The target was the MPN domain of the UPF0758 protein Moth_0536 from Moorella thermoacetica.

Target sequence: VIRNPRDVAGLLLDEMRYLDRENFRTVSLNTKNQVLGIDNVSVGSLNSSLAHPREVFKDPIRRSAAAIILAHNHPSGDPTPSQEDIMVTRRLVEAGHILGIEVLDHLIIGDGRFTSLKERNLL

Starting binder sequence: QKMTKEDKKMYKAAKKVSRRDLKRIRKAKRKAYEEGTDEAFEELLDELDDVMSFIVKKVKEEMEAEAQ

Predicted complex (target, then binder):
Amino acid sequence: VIRNPRDVAGLLLDEMRYLDRENFRTVSLNTKNQVLGIDNVSVGSLNSSLAHPREVFKDPIRRSAAAIILAHNHPSGDPTPSQEDIMVTRRLVEAGHILGIEVLDHLIIGDGRFTSLKERNLL
Amino acid sequence: QKMTKEDKKMYKAAKKVSRRDLKRIRKAKRKAYEEGTDEAFEELLDELDDVMSFIVKKVKEEMEAEAQ
Repeated sequence: VIRNPRDVAGLLLDEMRYLDRENFRTVSLNTKNQVLGIDNVSVGSLNSSLAHPREVFKDPIRRSAAAIILAHNHPSGDPTPSQEDIMVTRRLVEAGHILGIEVLDHLIIGDGRFTSLKERNLL
Repeated sequence: QKMTKEDKKMYKAAKKVSRRDLKRIRKAKRKAYEEGTDEAFEELLDELDDVMSFIVKKVKEEMEAEAQ
């Protein structure tokens, strides 16, 4: 059961911190904040077409997710969100609002560290 | 919480989405869950894609108007 960003980071950090390319994943949650699944959306550099709302939500809709948490890694190890990270997140939050699937957070995974956009008031 | 100019533009553009478009998305979602077929889910994603493209276009129009 997911209660805070650290619960999600615990699921992802060991695996994603070592990836040599940017990977974008969704953690789908039901109405009780239980994990329905974790899906990979993109490989390589993050851009608008790879993080396109259609691609991000295709697996969560099939899982009947009530909510999702977004995660992607920075191969540099620095979890500081870029301007593009913030813009993509806003686009995905709006898509989630339209679909009825709440975007609860976006985690940026670095080397042993992560940044929660929710905690930074960027989501 | 502070909203940036870009956040406000996204919010404003999202408000311009018609009730008809939102109704189509809700209908496509019901159909996808009732039918459970790949085709029905792809239709839902197509509708989402159309609405998101509209929003992005409106944001761009707002930015261009301000630049002039």

All structures and effects on binding were computational judgments drawn from predicted complexes, and none was measured.

With D7W, A14R, K29Q and D46E in the binder, predicted binding was about unchanged from the starting design, which remained the reference. In helix 1, Trp7 gave up the salt bridge to target Arg90 but packed against it, Leu122 and Leu123, while Arg14 paired with target Glu94 and hydrogen-bonded to His97. Gln29 preserved a hydrogen bond to the target's Leu99 backbone. Glu46, however, lost the salt bridge to target Arg54, so gains and losses may have cancelled.

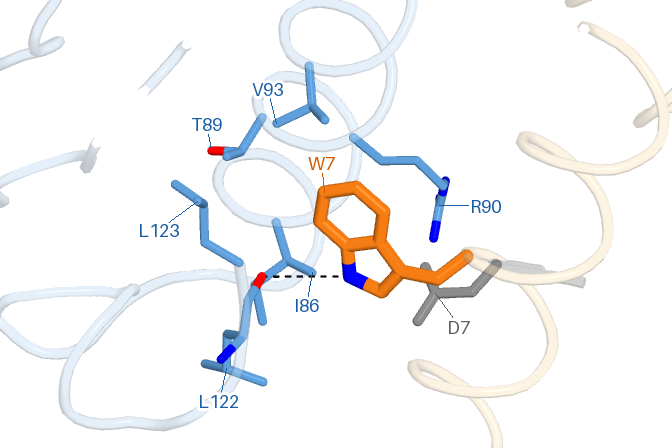
D7W near target Arg90, Leu122 and Leu123, with the old side chain gray, the new one orange and target residues blue, as in all close-ups. Only one of the repeated predictions is pictured each time, with dashes for its possible hydrogen bonds; some don't hold up in repeat predictions, and the text doesn't count them.

The Q1E, Y33H, E42K and L45Q substitutions were predicted to reduce affinity greatly. In helix 3, Glu42 had formed salt bridges with target Arg54 and Arg62, whereas Lys42, sharing their charge, made no stable contact. Polar Gln45 stayed on target Arg54 but lost the leucine's packing against Lys58 and Ile61. His33 also parted from target Ile61.

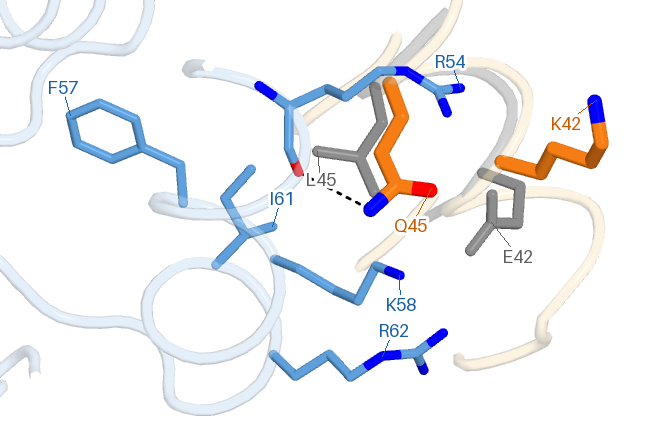
L45Q and E42K near target Arg54, Lys58, Ile61 and Arg62.

Combining D7E, K29V, L48M and M52W appeared to hurt modelled binding severely. No reliable complex was obtained, so the new contacts were unknown. Binder Leu48 and Met52, a turn apart in helix 3, had both rested on target Pro53 and Ala95, and a bulky tryptophan may have been hard to accommodate there.

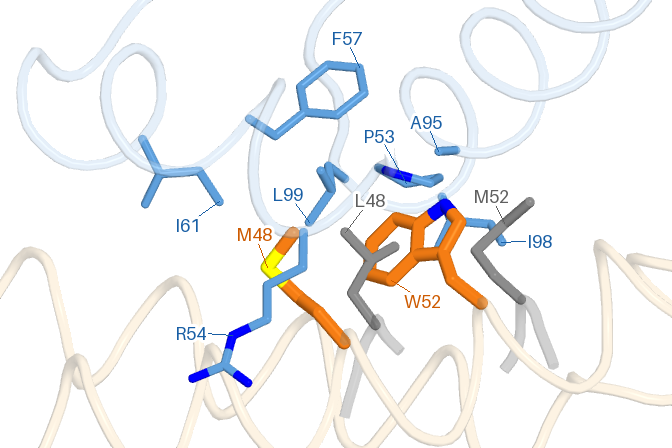
L48M and M52W near target Pro53, Ala95 and Leu99.

For M10I, L22R and D46N, predicted binding deteriorated relative to the reference. Met10 had packed against target Arg91 and Leu22 against target Ile98, but neither replacement held a contact in this model. Neutral Asn46 reduced the salt bridge with target Arg54 to a hydrogen bond, and binder Asp7 lost hold of target Arg90. New packing elsewhere apparently did not compensate.

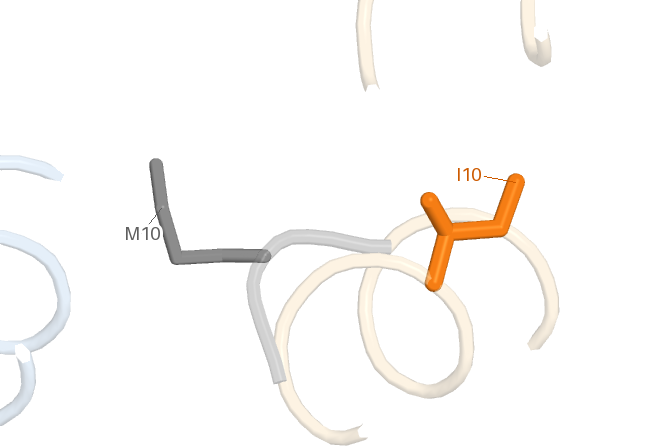
M10I, with the old binder laid onto the new pose and no target residue near enough to draw.

The Q1N, D38I and E42Q substitutions sharply lowered expected affinity, and the binder could not be placed with confidence. Asp38 and Glu42 in helix 3 had both paired with target Arg62, and Glu42 also with Arg54. Removing both negative charges was a likelier cause than altering the binder's first residue, which had hardly met the target.

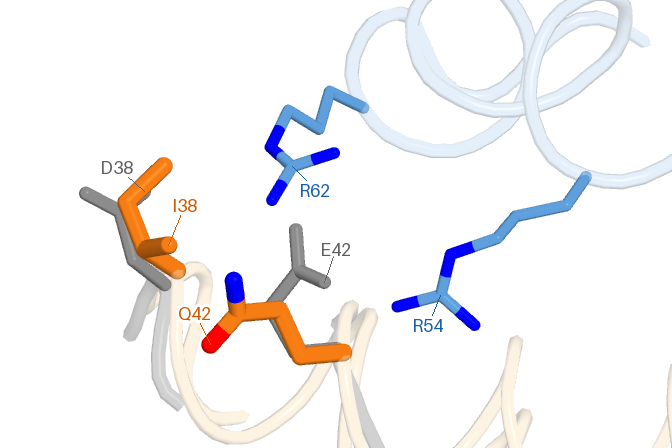
E42Q and D38I near target Arg54 and Arg62, with the variant laid onto the earlier pose.

Introducing T4V, L44F and M52S seemed very damaging to predicted binding. The docking arrangement became uncertain. Binder Leu44 had fitted against target Ile61 and Leu99, where a rigid ring might have caused crowding, and serine was probably too small and polar to replace Met52 against target Pro53, Arg91 and Ala95.

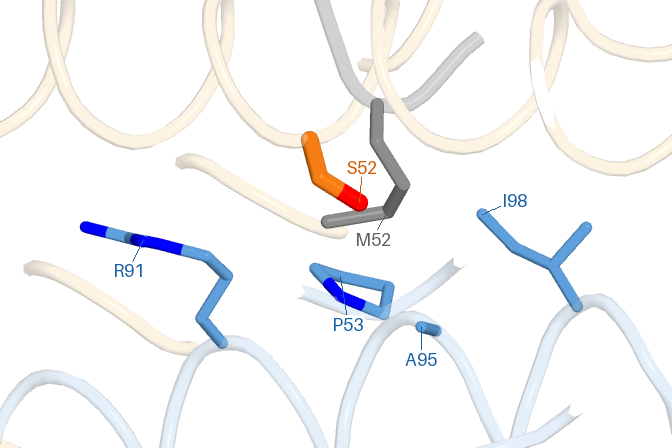
M52S near target Pro53, Arg91 and Ala95.

With D7N, I25A, F41E and L48F, computed binding fell far below the reference. No dependable pose emerged. The variant shortened the helix 2 side chain lying on target Ile98, placed a charge where Phe41 had covered target Ile61, and enlarged Leu48. Any of these could have disturbed the nonpolar interface.

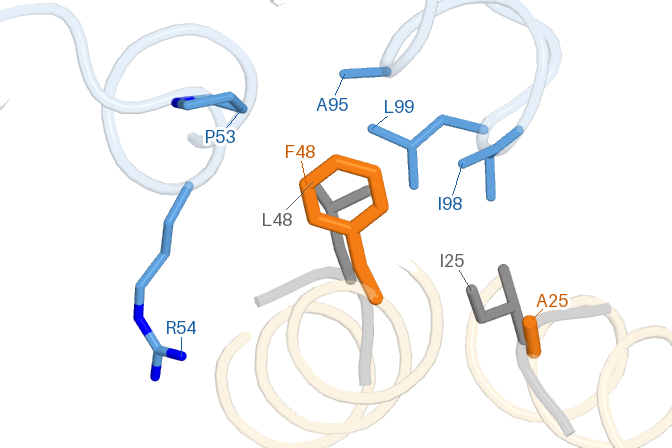
L48F and I25A near target Pro53, Ala95, Ile98 and Leu99.

The Y33E, D38E, D46N and L48P substitutions were predicted to weaken affinity drastically, and left the binder's placement unresolved. Proline lacks the backbone NH needed within a helix, so Pro48 may have distorted helix 3. The ring of binder Tyr33, which had lain against target Ile61 and Ser64, was removed at the same time.

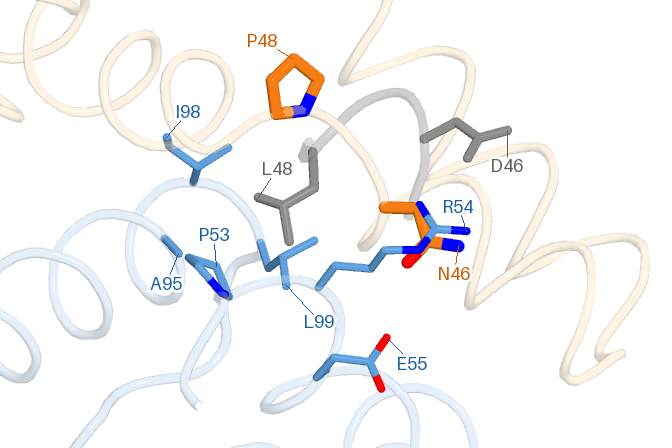
L48P and D46N near target Pro53, Arg54 and Leu99, with the variant laid onto the earlier pose.

Together, I25L, D46E, D49Y and I55L appeared to impair modelled binding heavily. There was no trustworthy complex to inspect. Most of the changes were conservative, and binder Asp49 and Ile55 had only grazed the target, so the old contacts explained little. Replacing an acid with a large ring near target Arg54 was one possible cause.

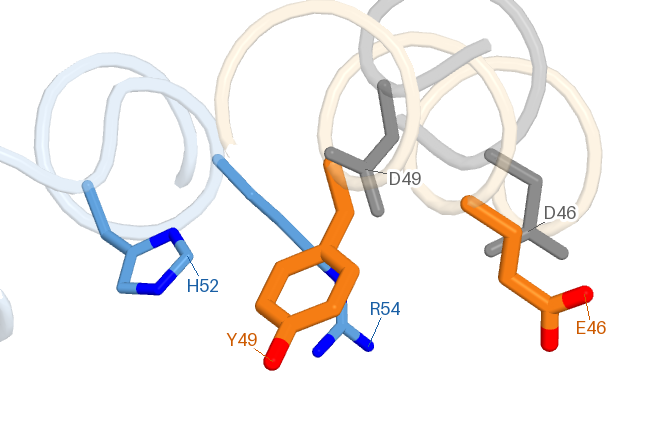
D49Y and D46E near target His52 and Arg54.

For M10I, L45P, D46S and L48M, predicted binding declined steeply, with no well-defined pose. Binder Leu45 had packed against target Arg54, Lys58 and Ile61, and its backbone had hydrogen-bonded to Arg54. Proline there probably disrupted both helix and packing, while neighbouring Ser46 could no longer supply a salt bridge.

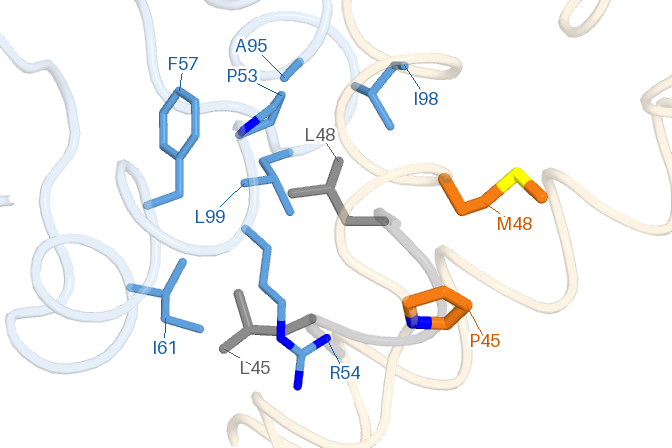
L45P and L48M near target Pro53, Arg54 and Ile61, with the variant laid onto the earlier pose.

The M3F, M10I and I25V substitutions enhanced predicted affinity, and this variant became the reference. In helix 1, Phe3 brushed target Gln83 and Ile86, where methionine had made no lasting contact, and Ile10 packed against target Arg90 instead of Arg91. Val25 still reached target Ile98, now joined by binder Leu48. Because M10I had also appeared in poorer variants, any benefit from it probably depended on context.

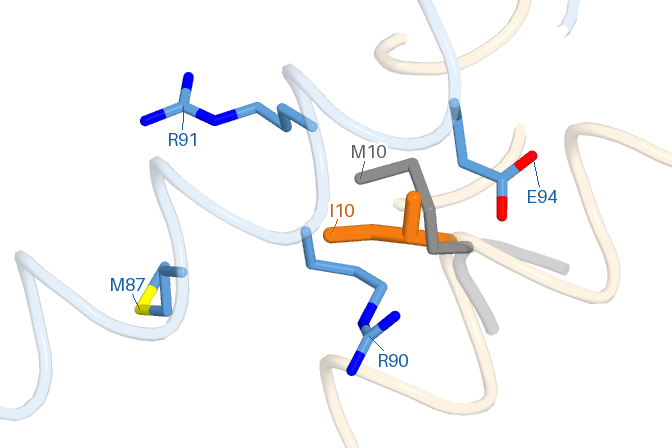
M10I near target Met87, Arg90 and Arg91.

Adding Q1S, Y11E, K27R and V56D seemed to help predicted binding, and all were carried into a new reference. In helix 3, Val56 had by then lost regular contact with the target, whereas Asp56 formed a salt bridge with target Arg91. This was the most plausible source of the gain, since binder positions 1 and 27 stayed clear of the target and position 11 only skimmed its Glu94.

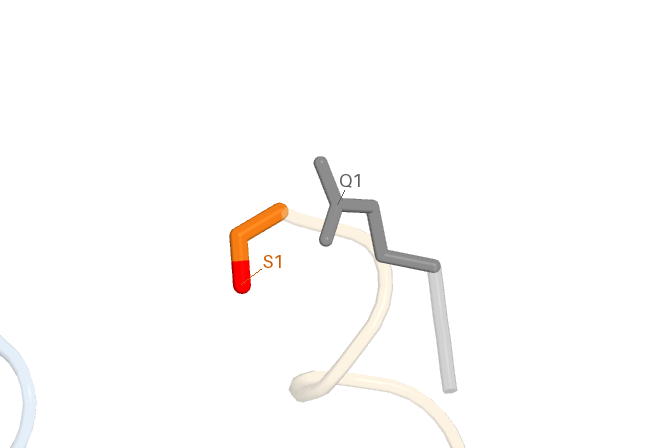
Q1S, with the old binder laid onto the new pose and no target residue near enough to draw.

With F3S, I10Y, F41Y and L48V, expected binding stayed about level, and the reference was retained. Ser3 lost the packing that Phe3 now made against target Gln83 and Ile86, but Tyr10 extended to target Met87 as well as Arg90 and Arg91. Tyr41 preserved the ring's contacts with target Ile61 and Arg62. The smaller Val48 packed only against target Leu99, a reduction tolerated in this combination.

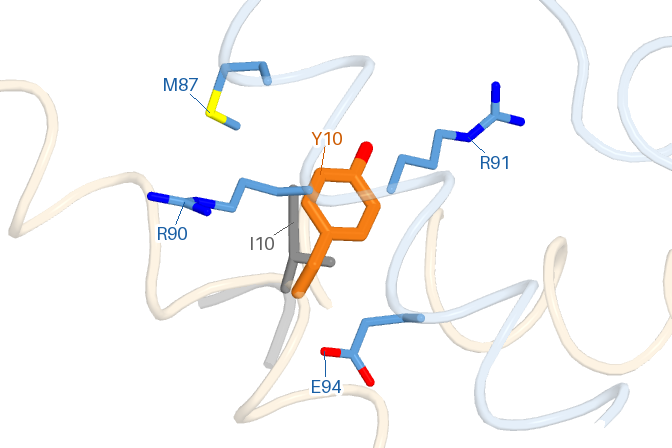
I10Y near target Met87, Arg90 and Arg91.

The F3Q, I10E, K29R and M52Q substitutions greatly reduced predicted affinity. The binder shifted, and neither Gln3 nor Glu10 held the target helix that their nonpolar predecessors had covered. Gln52 retained target Pro53 but lost Arg91 and Ala95, while Arg29 kept the hydrogen bond to the target's Leu99 backbone. The loss of hydrophobic surface was the likely explanation.

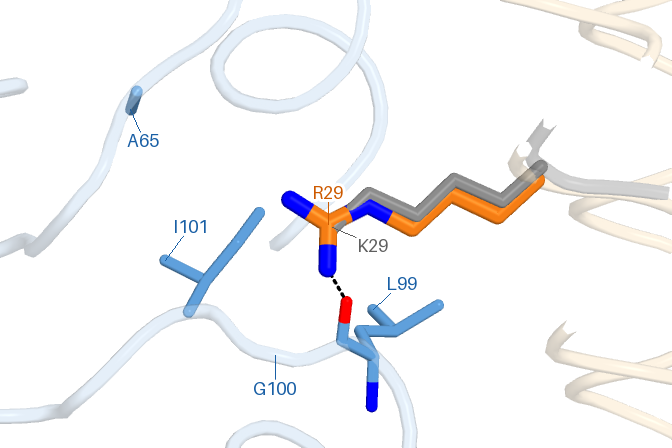
K29R near target Leu99, Gly100 and Ile101.

The combination of D7F, Y33W and V51L appeared to hurt modelled binding. Phe7 stayed against target Arg90 and added Leu122, and Leu51 touched target Ile98 as valine had. In helix 2, Trp33 lay on target Ser64 and lost the tyrosine's packing and backbone hydrogen bond with Ile61. Whether that loss accounted for the decline was unclear.

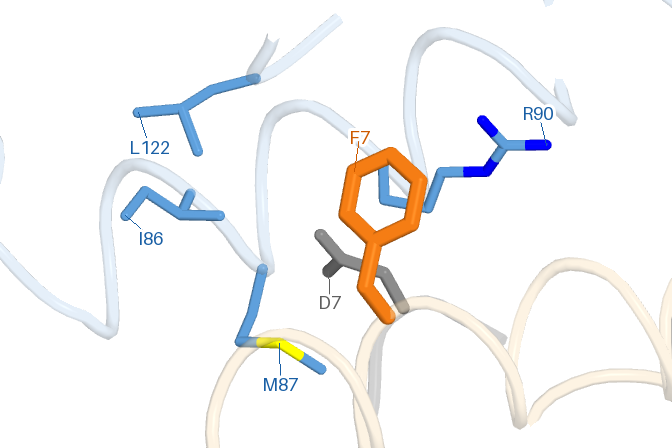
D7F near target Arg90 and Leu122.

For D7L, L22R, Y33L and D46N, predicted binding improved, and the variant became the reference. Leu7 packed against target Ile86 as well as Arg90, and Arg22 maintained contact with target Ile98. Binder Arg26 gained hydrogen bonds to the target backbone at His97 and Ile98, near a helix end where carbonyls can welcome a basic side chain. These gains apparently outweighed Leu33's faint contact with target Ile61 and Asn46's exchange of a salt bridge for a hydrogen bond with target Arg54. L22R and D46N had earlier shared a poorer variant, so neither was clearly beneficial alone.

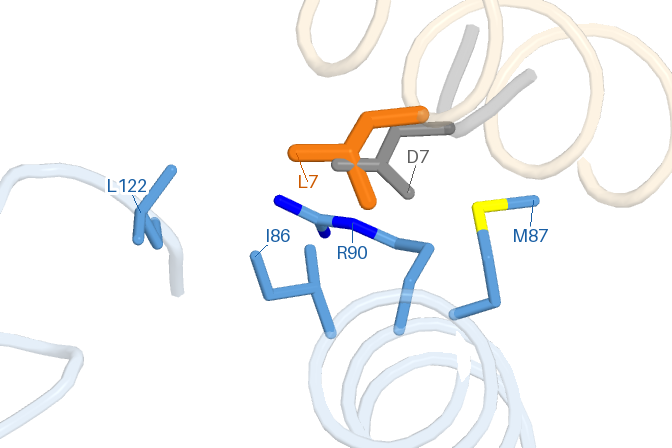
D7L near target Ile86 and Arg90.

The E6A, L7E, I10Q and D56V substitutions were predicted to cause a large loss of affinity. Ala6 no longer reached target Met87, and polar Glu7 and Gln10 made only marginal contact with the patch formed by target Ile86, Met87, Arg90 and Arg91. Val56 gave up the salt bridge to target Arg91. The arginine-rich patch thus seemed to prefer nonpolar cover from helix 1, with charge pairing supplied by helix 3.

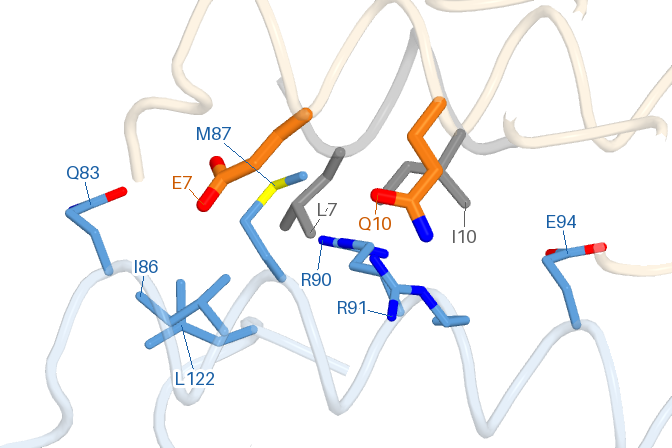
I10Q and L7E near target Ile86, Met87, Arg90 and Arg91.

Introducing A14F, F41L and L44Q seemed strongly detrimental to computed binding. Phe14 reached beyond target Glu94 to Ala95 and Ile98, but binder Val51 and Met52 lost contacts in that region, suggesting that the ring displaced them. Leu41 kept the phenylalanine's partners, whereas polar Gln44 only grazed target Ile61, against which leucine had packed.

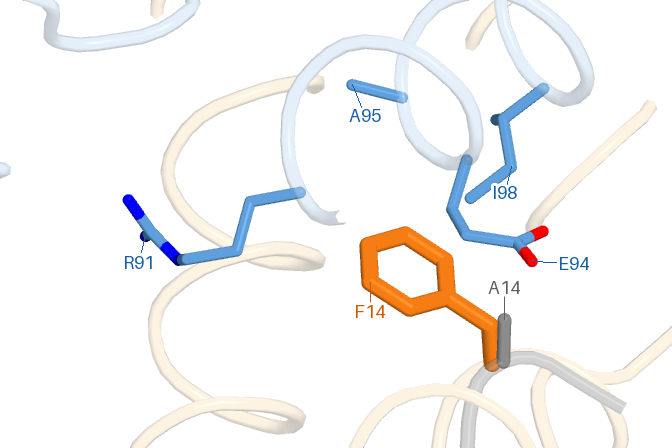
A14F near target Glu94, Ala95 and Ile98.

With E11I, E42T and L48Y, predicted binding was far poorer than for the reference, and no credible pose was found. Threonine removed the charge with which Glu42 had paired with target Arg54, and tyrosine may have overfilled Leu48's site against target Pro53 and Leu99. Binder Glu11 had made little contact.

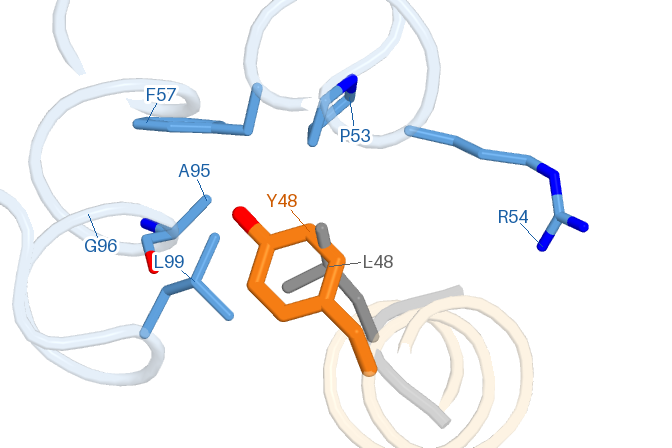
L48Y near target Pro53, Ala95 and Leu99.

The best design overall carried Q1S, M3F, D7L, M10I, Y11E, L22R, I25V, K27R, Y33L, D46N and V56D. Its interface was modelled with confidence, and its predicted binding was far better than that of the starting design.

Final binder sequence: SKFTKELKKIEKAAKKVSRRDRKRVRRAKRKALEEGTDEAFEELLNELDDVMSFIDKKVKEEMEAEAQ

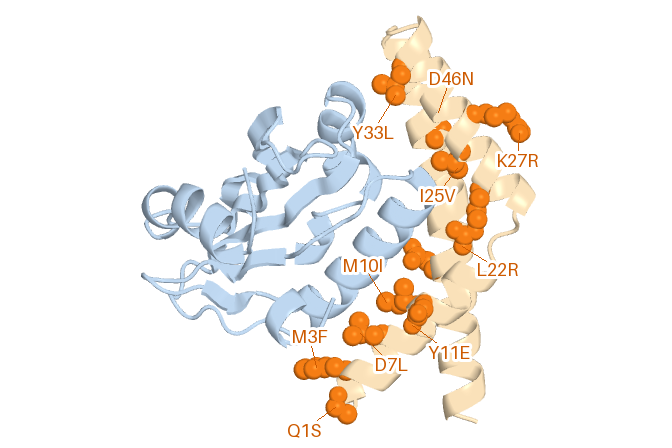
The final complex, with the target pale blue, the binder pale orange and side chains that differ from the start as orange spheres.

Because substitutions were always made in groups, preferences at single positions were inferences. The predictions favored a nonpolar face on binder helix 3, with Phe41, Leu44, Leu45, Leu48 and Met52 covering target Pro53, Lys58, Ile61, Ala95 and Leu99. Tyr41 and Val48 were tolerated together, but every variant that changed Leu44, Leu45 or Met52, or put methionine, proline or a ring at position 48, fared much worse. Around this face, the models favored acids at binder positions 38, 42 and 56, paired with target Arg62, Arg54 and Arg91 respectively. Asp49 also paired with target Arg54 in the best design, while the charge at position 46 was dispensable.

In helix 1, the predictions favored Phe3, Leu7 and Ile10 across target Gln83, Ile86, Met87, Arg90 and Arg91, although Ser3 was tolerated alongside Tyr10. In helix 2, they favored Val25 against target Ile98, with Arg26 and Lys29 donating hydrogen bonds to the target backbone from His97 to Leu99. They argued against prolines in helix 3, added bulk or polarity at binder positions 44, 48 and 52, glutamate or glutamine at position 10, and removal of the negative charge at position 42.